# A nanobody against a 4'-phosphopantetheinyl transferase

The surface covered by this nanobody was mostly helical, with a patch of hydrophobic side chains, an exposed lysine, and neighbouring loops offering a glutamate and free backbone groups. It belonged to a 4'-phosphopantetheinyl transferase superfamily protein from Cyclobacteriaceae. All structures and changes in binding described here were computational predictions, and none was checked by experiment.

Target sequence: MKSFIGTDIESIERFQRLWTKKPHLLEKLFFSSELEKAKSSNHSAKHLTGLWCAKEAVLKAFAPVLELEVTLIEITKNPKGYPEAIIHHSEISSINYHLSISISHTGEMATATALVQILR

Starting nanobody: QVQLQESGGGLVQAGGSLRLSCAASGRTSDILDVAWFRQTPGKEREFVAAIVFIRGRTLYADSVKGRLTISRGNAKNTVSLQMNVLKPDDTAVYYCAAPLRSNPFEYRYWGQGTQVTVSS

Modelled complex:
Amino acid sequence: MKSFIGTDIESIERFQRLWTKKPHLLEKLFFSSELEKAKSSNHSAKHLTGLWCAKEAVLKAFAPVLELEVTLIEITKNPKGYPEAIIHHSEISSINYHLSISISHTGEMATATALVQILR
Amino acid sequence: QVQLQESGGGLVQAGGSLRLSCAASGRTSDILDVAWFRQTPGKEREFVAAIVFIRGRTLYADSVKGRLTISRGNAKNTVSLQMNVLKPDDTAVYYCAAPLRSNPFEYRYWGQGTQVTVSS
Repeated sequence: MKSFIGTDIESIERFQRLWTKKPHLLEKLFFSSELEKAKSSNHSAKHLTGLWCAKEAVLKAFAPVLELEVTLIEITKNPKGYPEAIIHHSEISSINYHLSISISHTGEMATATALVQILR
Repeated sequence: QVQLQESGGGLVQAGGSLRLSCAASGRTSDILDVAWFRQTPGKEREFVAAIVFIRGRTLYADSVKGRLTISRGNAKNTVSLQMNVLKPDDTAVYYCAAPLRSNPFEYRYWGQGTQVTVSS
């Protein structure tokens, strides 16, 4: 079993500006499910920044195995409230893996870590 | 590098139709989405529509929903904007644009623009 780690950190203010001034970019970069959850949260830009960090972390963790684009990575929640991802890539089903994601925020920044474990 | 070129603009009476085309050349594998913007004198460029190739997702500004349709063109590396039920308010220079692959938040490649004029 091989394991790969990805991490990312990003300013919440960057996404606050996008939310306010360029919502079409957010609609382009995020899935509808992600945007609906952000709209229902207390701080939409903070929520989206965390999701972006998660997408980037997943992309980086998968890089040794499969070249992805961030727009193919949909961040979801399991019933217990932890982040998961759906990878919208035609070759993903040929890879036996387990993916773990964690997202954290301060008042100014979001970060995420992803662990990909390749199974035989 | 990517080059974009618009075509299909012209003069049309209100209620009429036009079909704009955006042809891409150069390193077209770097193009993951194409957007149309429009600009009237004295105003900032306004988002009109976008197509995200990998997910097949289309996006529209509220002002054009139901009247404009963005799609991939029949010719390789083209995007079409079908414009129906045109109004005088649709008069503008229309630009197609694409982001750098490495920075999806900014449109770096722009066409030269094509004029659409809708008369009463």

Residues are numbered sequentially along each chain, without an antibody numbering scheme. Every mutation was made in the nanobody, and each design was compared with its parent, the best design up to that point.

## CDR2 and the edge of CDR3

The first design changed arginine 55 to tryptophan and arginine 57 to phenylalanine, both in CDR2, and was predicted to be severely damaging. Arg55 had hydrogen-bonded to the target backbone at Lys28 and Thr71, while Arg57 had reached the backbone at Glu27 and Phe30, as well as the target's Ser32. Aromatic rings cannot reproduce arginine's spread of hydrogen-bond donors, which may explain why no reliable binding arrangement emerged.

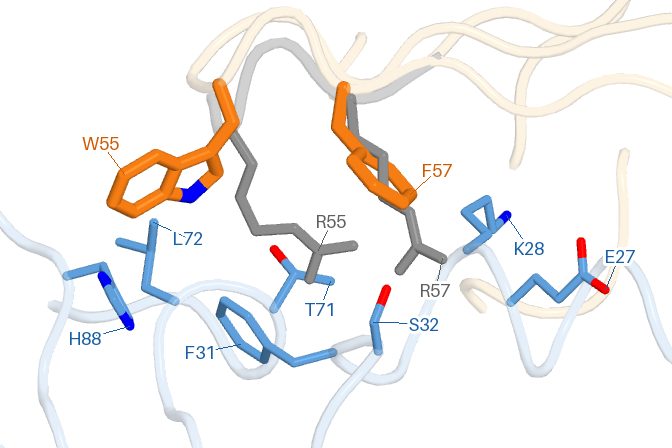
Arginine 55 to tryptophan and arginine 57 to phenylalanine, overlaid on the parent's pose, with old side chains gray, new ones orange and target residues, including Glu27, Lys28 and Thr71, blue. Each close-up shows one of several predicted models, with close polar atoms joined by dashes; some don't hold up in repeat predictions, and the text doesn't count them.

Changing phenylalanine 53 to leucine in CDR2 and arginine 101 to glutamate in CDR3 had a positive predicted effect. Position 53 made no lasting contact in either form, and Glu101 only grazed the target's Glu69, with which Arg101 had formed a salt bridge. Losing that bridge hardly explains a gain, but CDR2 also shifted: Val52 met the target's Thr71, Arg55 met Leu72, and Arg57 replaced Arg55 in bonding to the Lys28 backbone. This design became the parent.

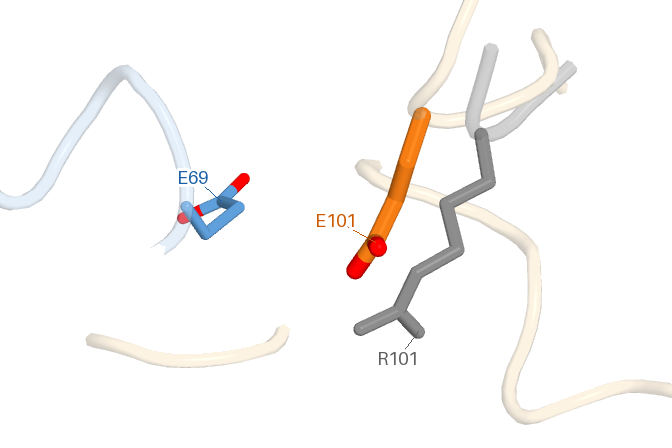
Arginine 101 to glutamate beside the target's Glu69.

Threonine 58 to proline in CDR2, together with serine 102 to arginine in CDR3, was predicted to be advantageous. Neither position held a steady contact before or after, so the contacts left the gain unexplained. Both mutations were carried forward.

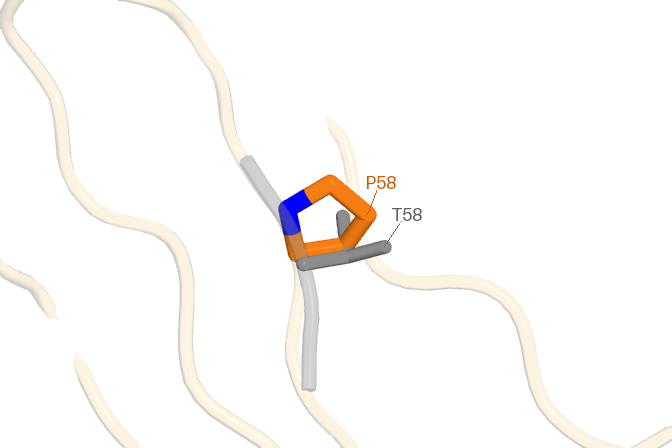
Threonine 58 to proline, with no target residue near enough to be drawn.

## CDR3 and the hydrophobic patch

For proline 99 to aspartate and phenylalanine 105 to methionine, both in CDR3, the predicted effect was strongly negative. Pro99 had only brushed the target's Lys28, whereas Phe105 had nestled among Arg14, Phe15, Leu18, Leu29 and Trp52. The design gave no dependable complex. A flexible methionine may fill that patch less well than a flat ring, though the new aspartate could also have contributed.

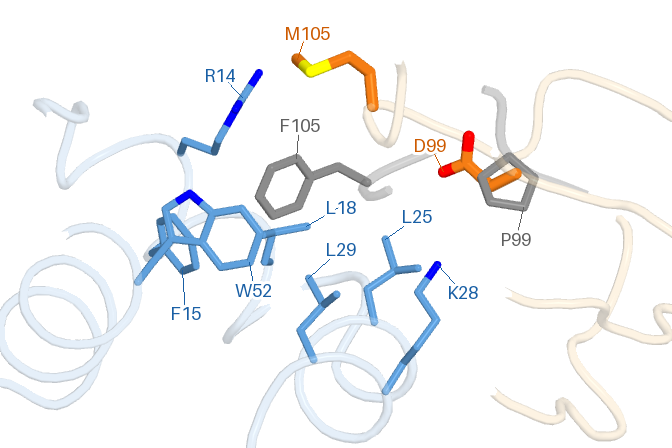
Proline 99 to aspartate and phenylalanine 105 to methionine on the parent's pose, near the target's Phe15, Lys28 and Trp52.

The next design combined aspartate 33 to arginine in CDR1 with phenylalanine 105 to aspartate, and was predicted to be highly damaging. Asp33 had formed a salt bridge with the target's Lys28. With no convincing model of the complex, the likely causes were a positive charge facing that lysine, a negative charge in the hydrophobic patch, or both.

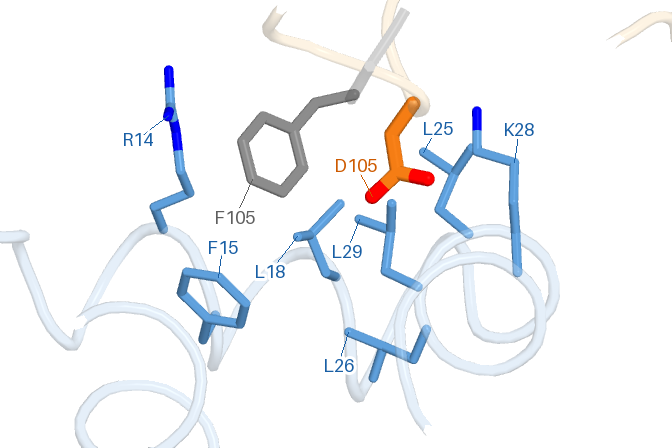
Phenylalanine 105 to aspartate on the parent's pose, among the target's Phe15, Leu18 and Leu29.

Arginine 57 to tyrosine with phenylalanine 105 to leucine also had a large negative predicted effect. Arg57 had been bonding to the target backbone at Glu27 and Lys28, a job a single hydroxyl would struggle to do, and leucine offered the patch less surface than phenylalanine. Either loss might account for the uncertain placement of the nanobody.

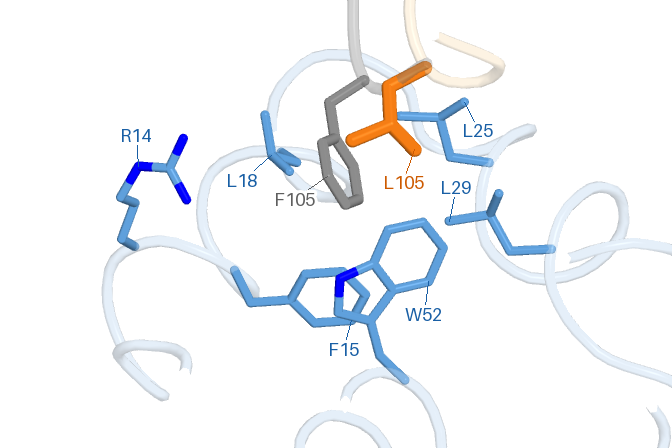
Phenylalanine 105 to leucine among the target's Phe15, Leu18, Leu29 and Trp52.

On its own, tyrosine 107 to lysine in CDR3 was predicted to be very damaging. Tyr107 had rested against the target's Leu25, and without it no trustworthy pose was found. A charged, flexible side chain was probably a poor cover for that leucine.

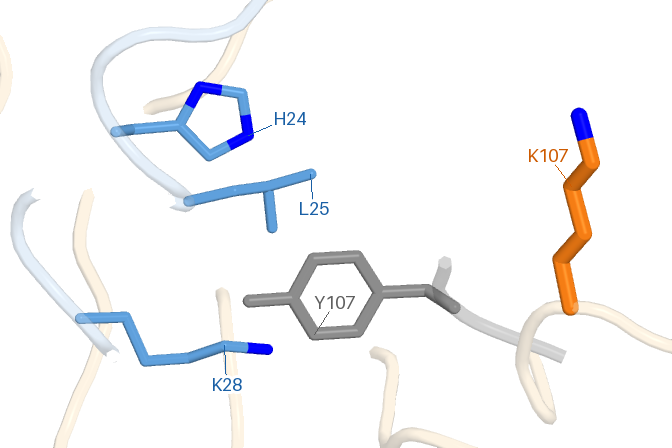
Tyrosine 107 to lysine on the parent's pose, near the target's His24, Leu25 and Lys28.

When valine 52 to isoleucine in CDR2 accompanied tyrosine 107 to threonine, the predicted effect was sharply negative. The nanobody's Val52 had touched the target's Thr71, where extra bulk may have been awkward, and threonine was perhaps too short to reach Leu25. No reliable structure was available to check either idea.

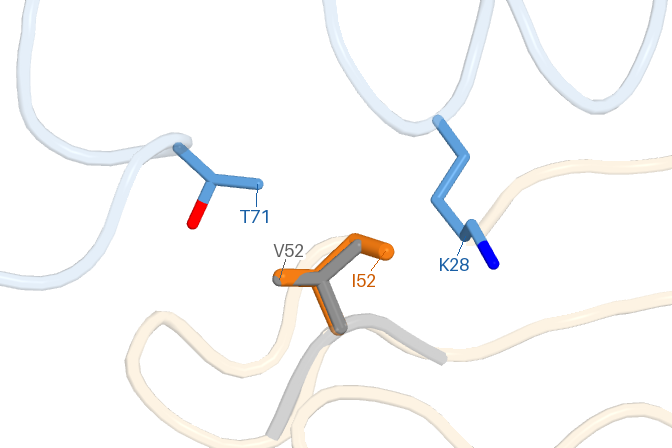
Valine 52 to isoleucine on the parent's pose, beside the target's Lys28 and Thr71.

## CDR1 and CDR3 around the target's Lys28

Leucine 32 to phenylalanine in CDR1 was predicted to be severely damaging. The ring kept leucine's contacts with the target's Lys28, Glu69 and Thr71 and added Leu29 and Val70. Elsewhere, however, Val52 moved from Thr71 to Lys28, Ile54 left the target's Leu72, and Pro104 left its Trp52. The larger side chain seemed to gain its contacts by displacing its neighbours.

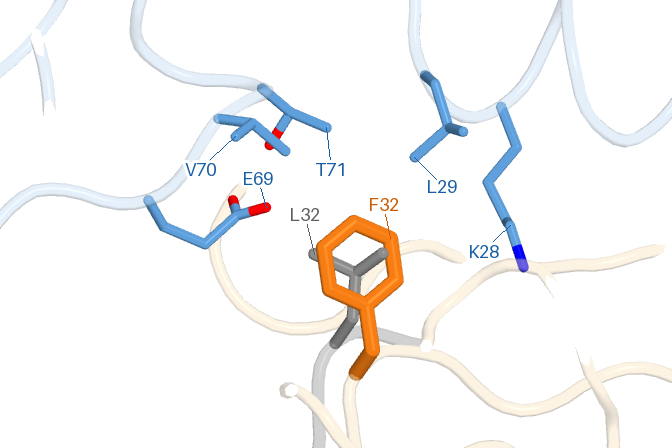
Leucine 32 to phenylalanine among the target's Lys28, Leu29, Glu69, Val70 and Thr71.

Aspartate 33 to glutamate plus phenylalanine 105 to isoleucine had a strongly negative predicted effect. These mutations preserved charge and hydrophobicity respectively, yet the nanobody found no well-defined position. The reach to the target's Lys28, the shape presented to the patch, or both may have mattered.

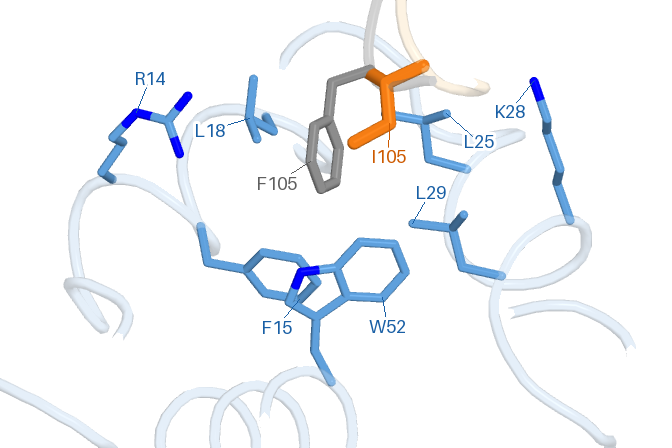
Phenylalanine 105 to isoleucine among the target's Phe15, Leu18, Leu29 and Trp52.

Leucine 32 to phenylalanine returned with proline 104 to lysine in CDR3, and the pair was predicted to be highly damaging. Phe32 again reached the target's Leu29. Lys104 kept the backbone hydrogen bond to Lys28 and the contact with Leu29, but exchanged Trp52 for Val70. Since Phe32 alone had fared poorly, the lysine's share could not be judged.

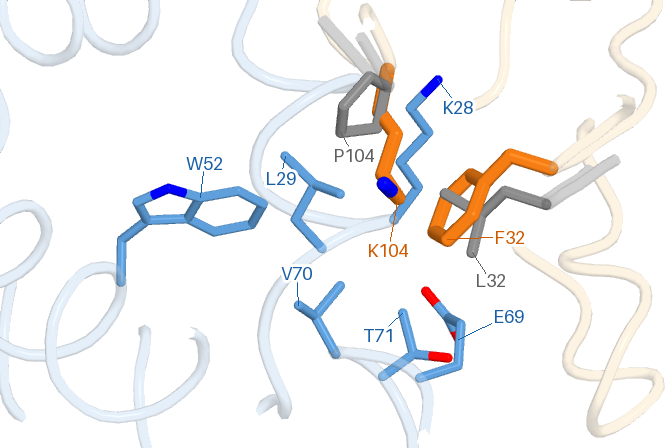
Leucine 32 to phenylalanine and proline 104 to lysine near the target's Lys28, Leu29, Trp52 and Val70.

The predicted effect of phenylalanine 105 to leucine with tyrosine 107 to phenylalanine was large and negative, and no credible complex resulted. A ring remained available for the target's Leu25, so the smaller side chain in the patch was a plausible cause, although the missing hydroxyl could not be excluded.

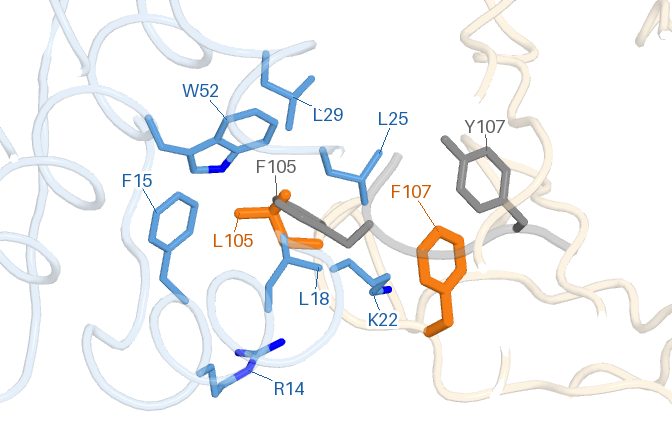
Phenylalanine 105 to leucine and tyrosine 107 to phenylalanine near the target's Phe15, Leu25 and Trp52.

Proline 99 to alanine was predicted to be advantageous. Like proline, alanine scarcely met the target's Lys28, but Val52 and Arg57 now lay against that lysine, Leu32 withdrew from it, and Glu101 settled against Glu69. Freeing the CDR3 backbone from the proline ring may have let the loops seat better. This design became the parent.

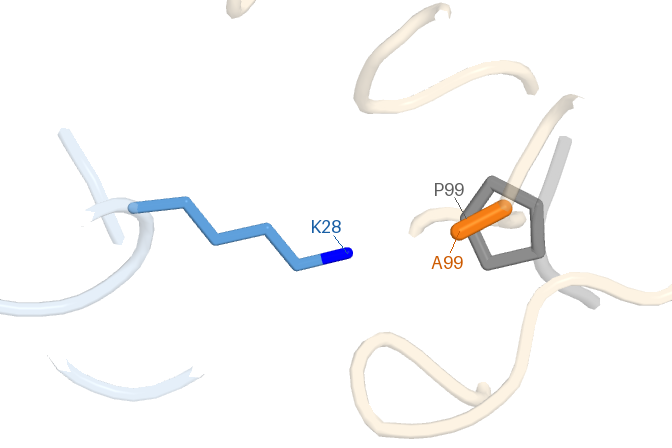
Proline 99 to alanine beside the target's Lys28.

## The aromatic side chains of CDR3

Phenylalanine 105 to tyrosine, made alone, was predicted to be very damaging. One added hydroxyl left the nanobody without a dependable pose. The space bounded by the target's Phe15, Leu18, Leu29 and Trp52 apparently fitted phenylalanine closely, with little allowance for a polar tip.

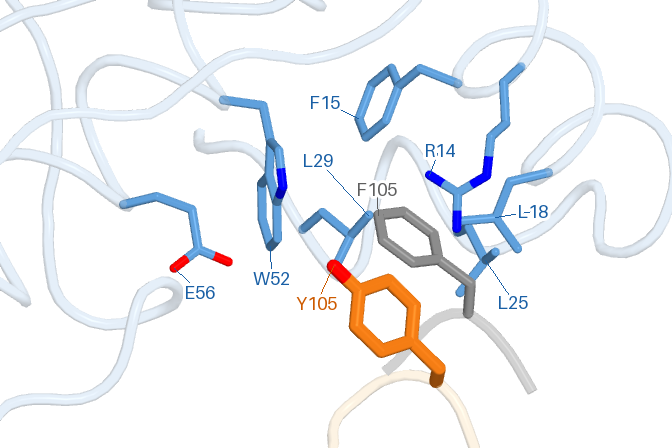
Phenylalanine 105 to tyrosine near the target's Phe15, Leu29, Trp52 and Glu56.

For phenylalanine 105 to histidine with tyrosine 107 to leucine, the predicted effect was again strongly negative. The nanobody adopted a different pose: His105 hydrogen-bonded to the backbone of the target's Ile5 and touched Lys60, while Leu107 paired its backbone with that of Ser3. These contacts evidently did not make up for leaving the hydrophobic patch and Leu25.

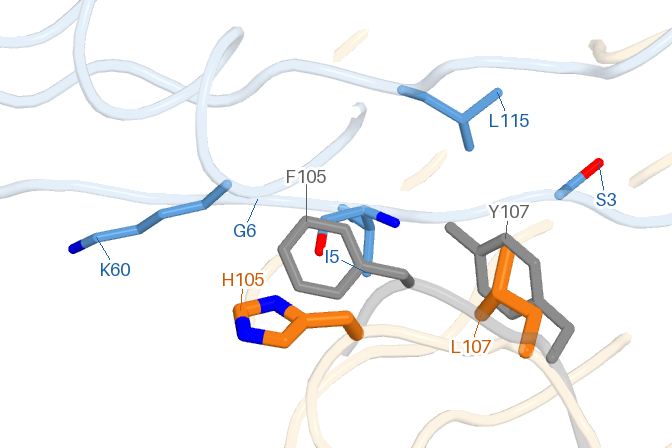
Phenylalanine 105 to histidine and tyrosine 107 to leucine, with the parent overlaid on the new pose, near the target's Ser3, Ile5 and Lys60.

## The polar contacts of the CDRs

Arginine 55 to tryptophan with glutamate 101 to arginine was predicted to be tolerated, performing about as well as the parent, which was retained. Where Arg55 had touched only the target's Leu72, Trp55 also met Phe31, Thr71 and His88 and hydrogen-bonded to the Thr71 backbone. Arg101 restored the salt bridge to Glu69, while Arg57 stopped leaning on Lys28. The added contacts brought no net gain, but tryptophan's acceptance here cast suspicion on Phe57 in the first design.

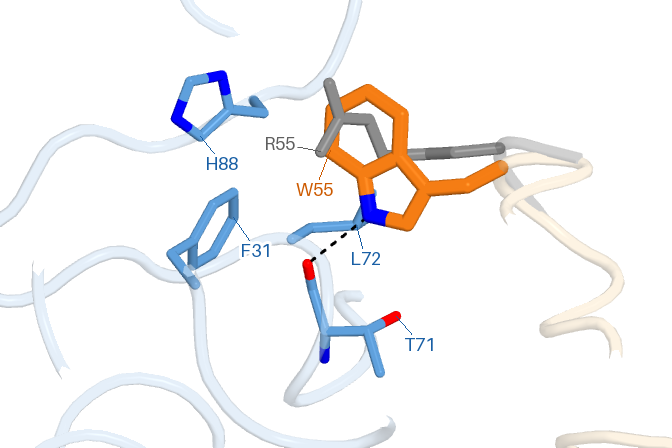
Arginine 55 to tryptophan beside the target's Phe31, Thr71, Leu72 and His88.

Arginine 57 to isoleucine with phenylalanine 105 to tyrosine was predicted to be severely damaging, and gave no reliable pose. Isoleucine could not supply Arg57's hydrogen bonds to the target backbone, but Tyr105 alone had been enough for such a result.

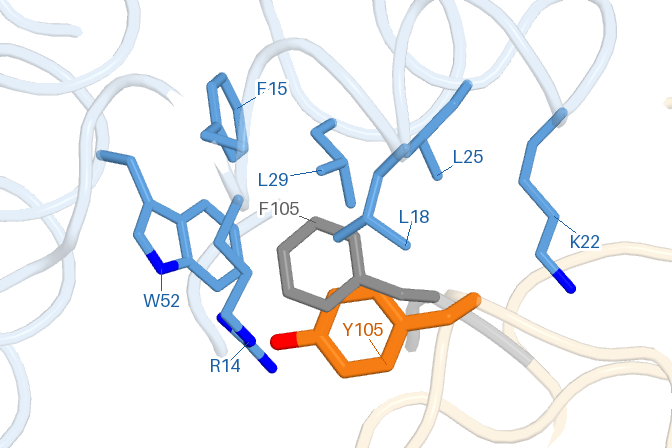
Phenylalanine 105 to tyrosine among the target's Phe15, Leu18, Leu29 and Trp52.

Aspartate 33 to serine had a large negative predicted effect. The neutral side chain could not form the salt bridge to the target's Lys28, and the complex became uncertain. With the arginine and glutamate variants, this suggested a need for negative charge, possibly at aspartate's particular length.

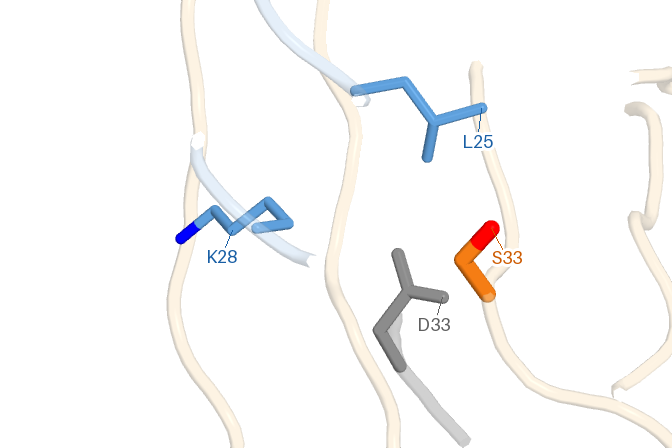
Aspartate 33 to serine near the target's Leu25 and Lys28.

## The whole interface

The best design was the one that introduced Ala99, and it also carried Leu53, Pro58, Glu101 and Arg102. It was predicted to be far better than the start, with a confidently modelled interface.

Final nanobody: QVQLQESGGGLVQAGGSLRLSCAASGRTSDILDVAWFRQTPGKEREFVAAIVLIRGRPLYADSVKGRLTISRGNAKNTVSLQMNVLKPDDTAVYYCAAALERNPFEYRYWGQGTQVTVSS

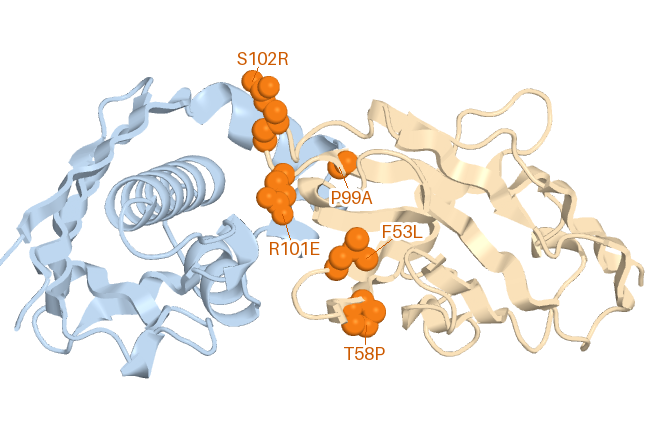
The final complex, with the target pale blue, the nanobody pale orange and side chains that differ from the start as orange spheres.

The predictions favored a binder with phenylalanine at 105 for the target's hydrophobic patch, tyrosine at 107 over Leu25, and aspartate at 33 paired with Lys28. They disfavored a hydroxyl at 105, a lysine at 107, a serine at 33 and a bulky ring in place of Leu32, each tested alone. Arg57 and Pro104, which hydrogen-bonded around the target's Lys28, also looked worth keeping, though they were changed only alongside other mutations. Positions 55 and 101 accepted different chemistry. The predicted gains came from positions with little or no direct contact in the final design, most clearly a small alanine at 99, while the central contacts stayed in place.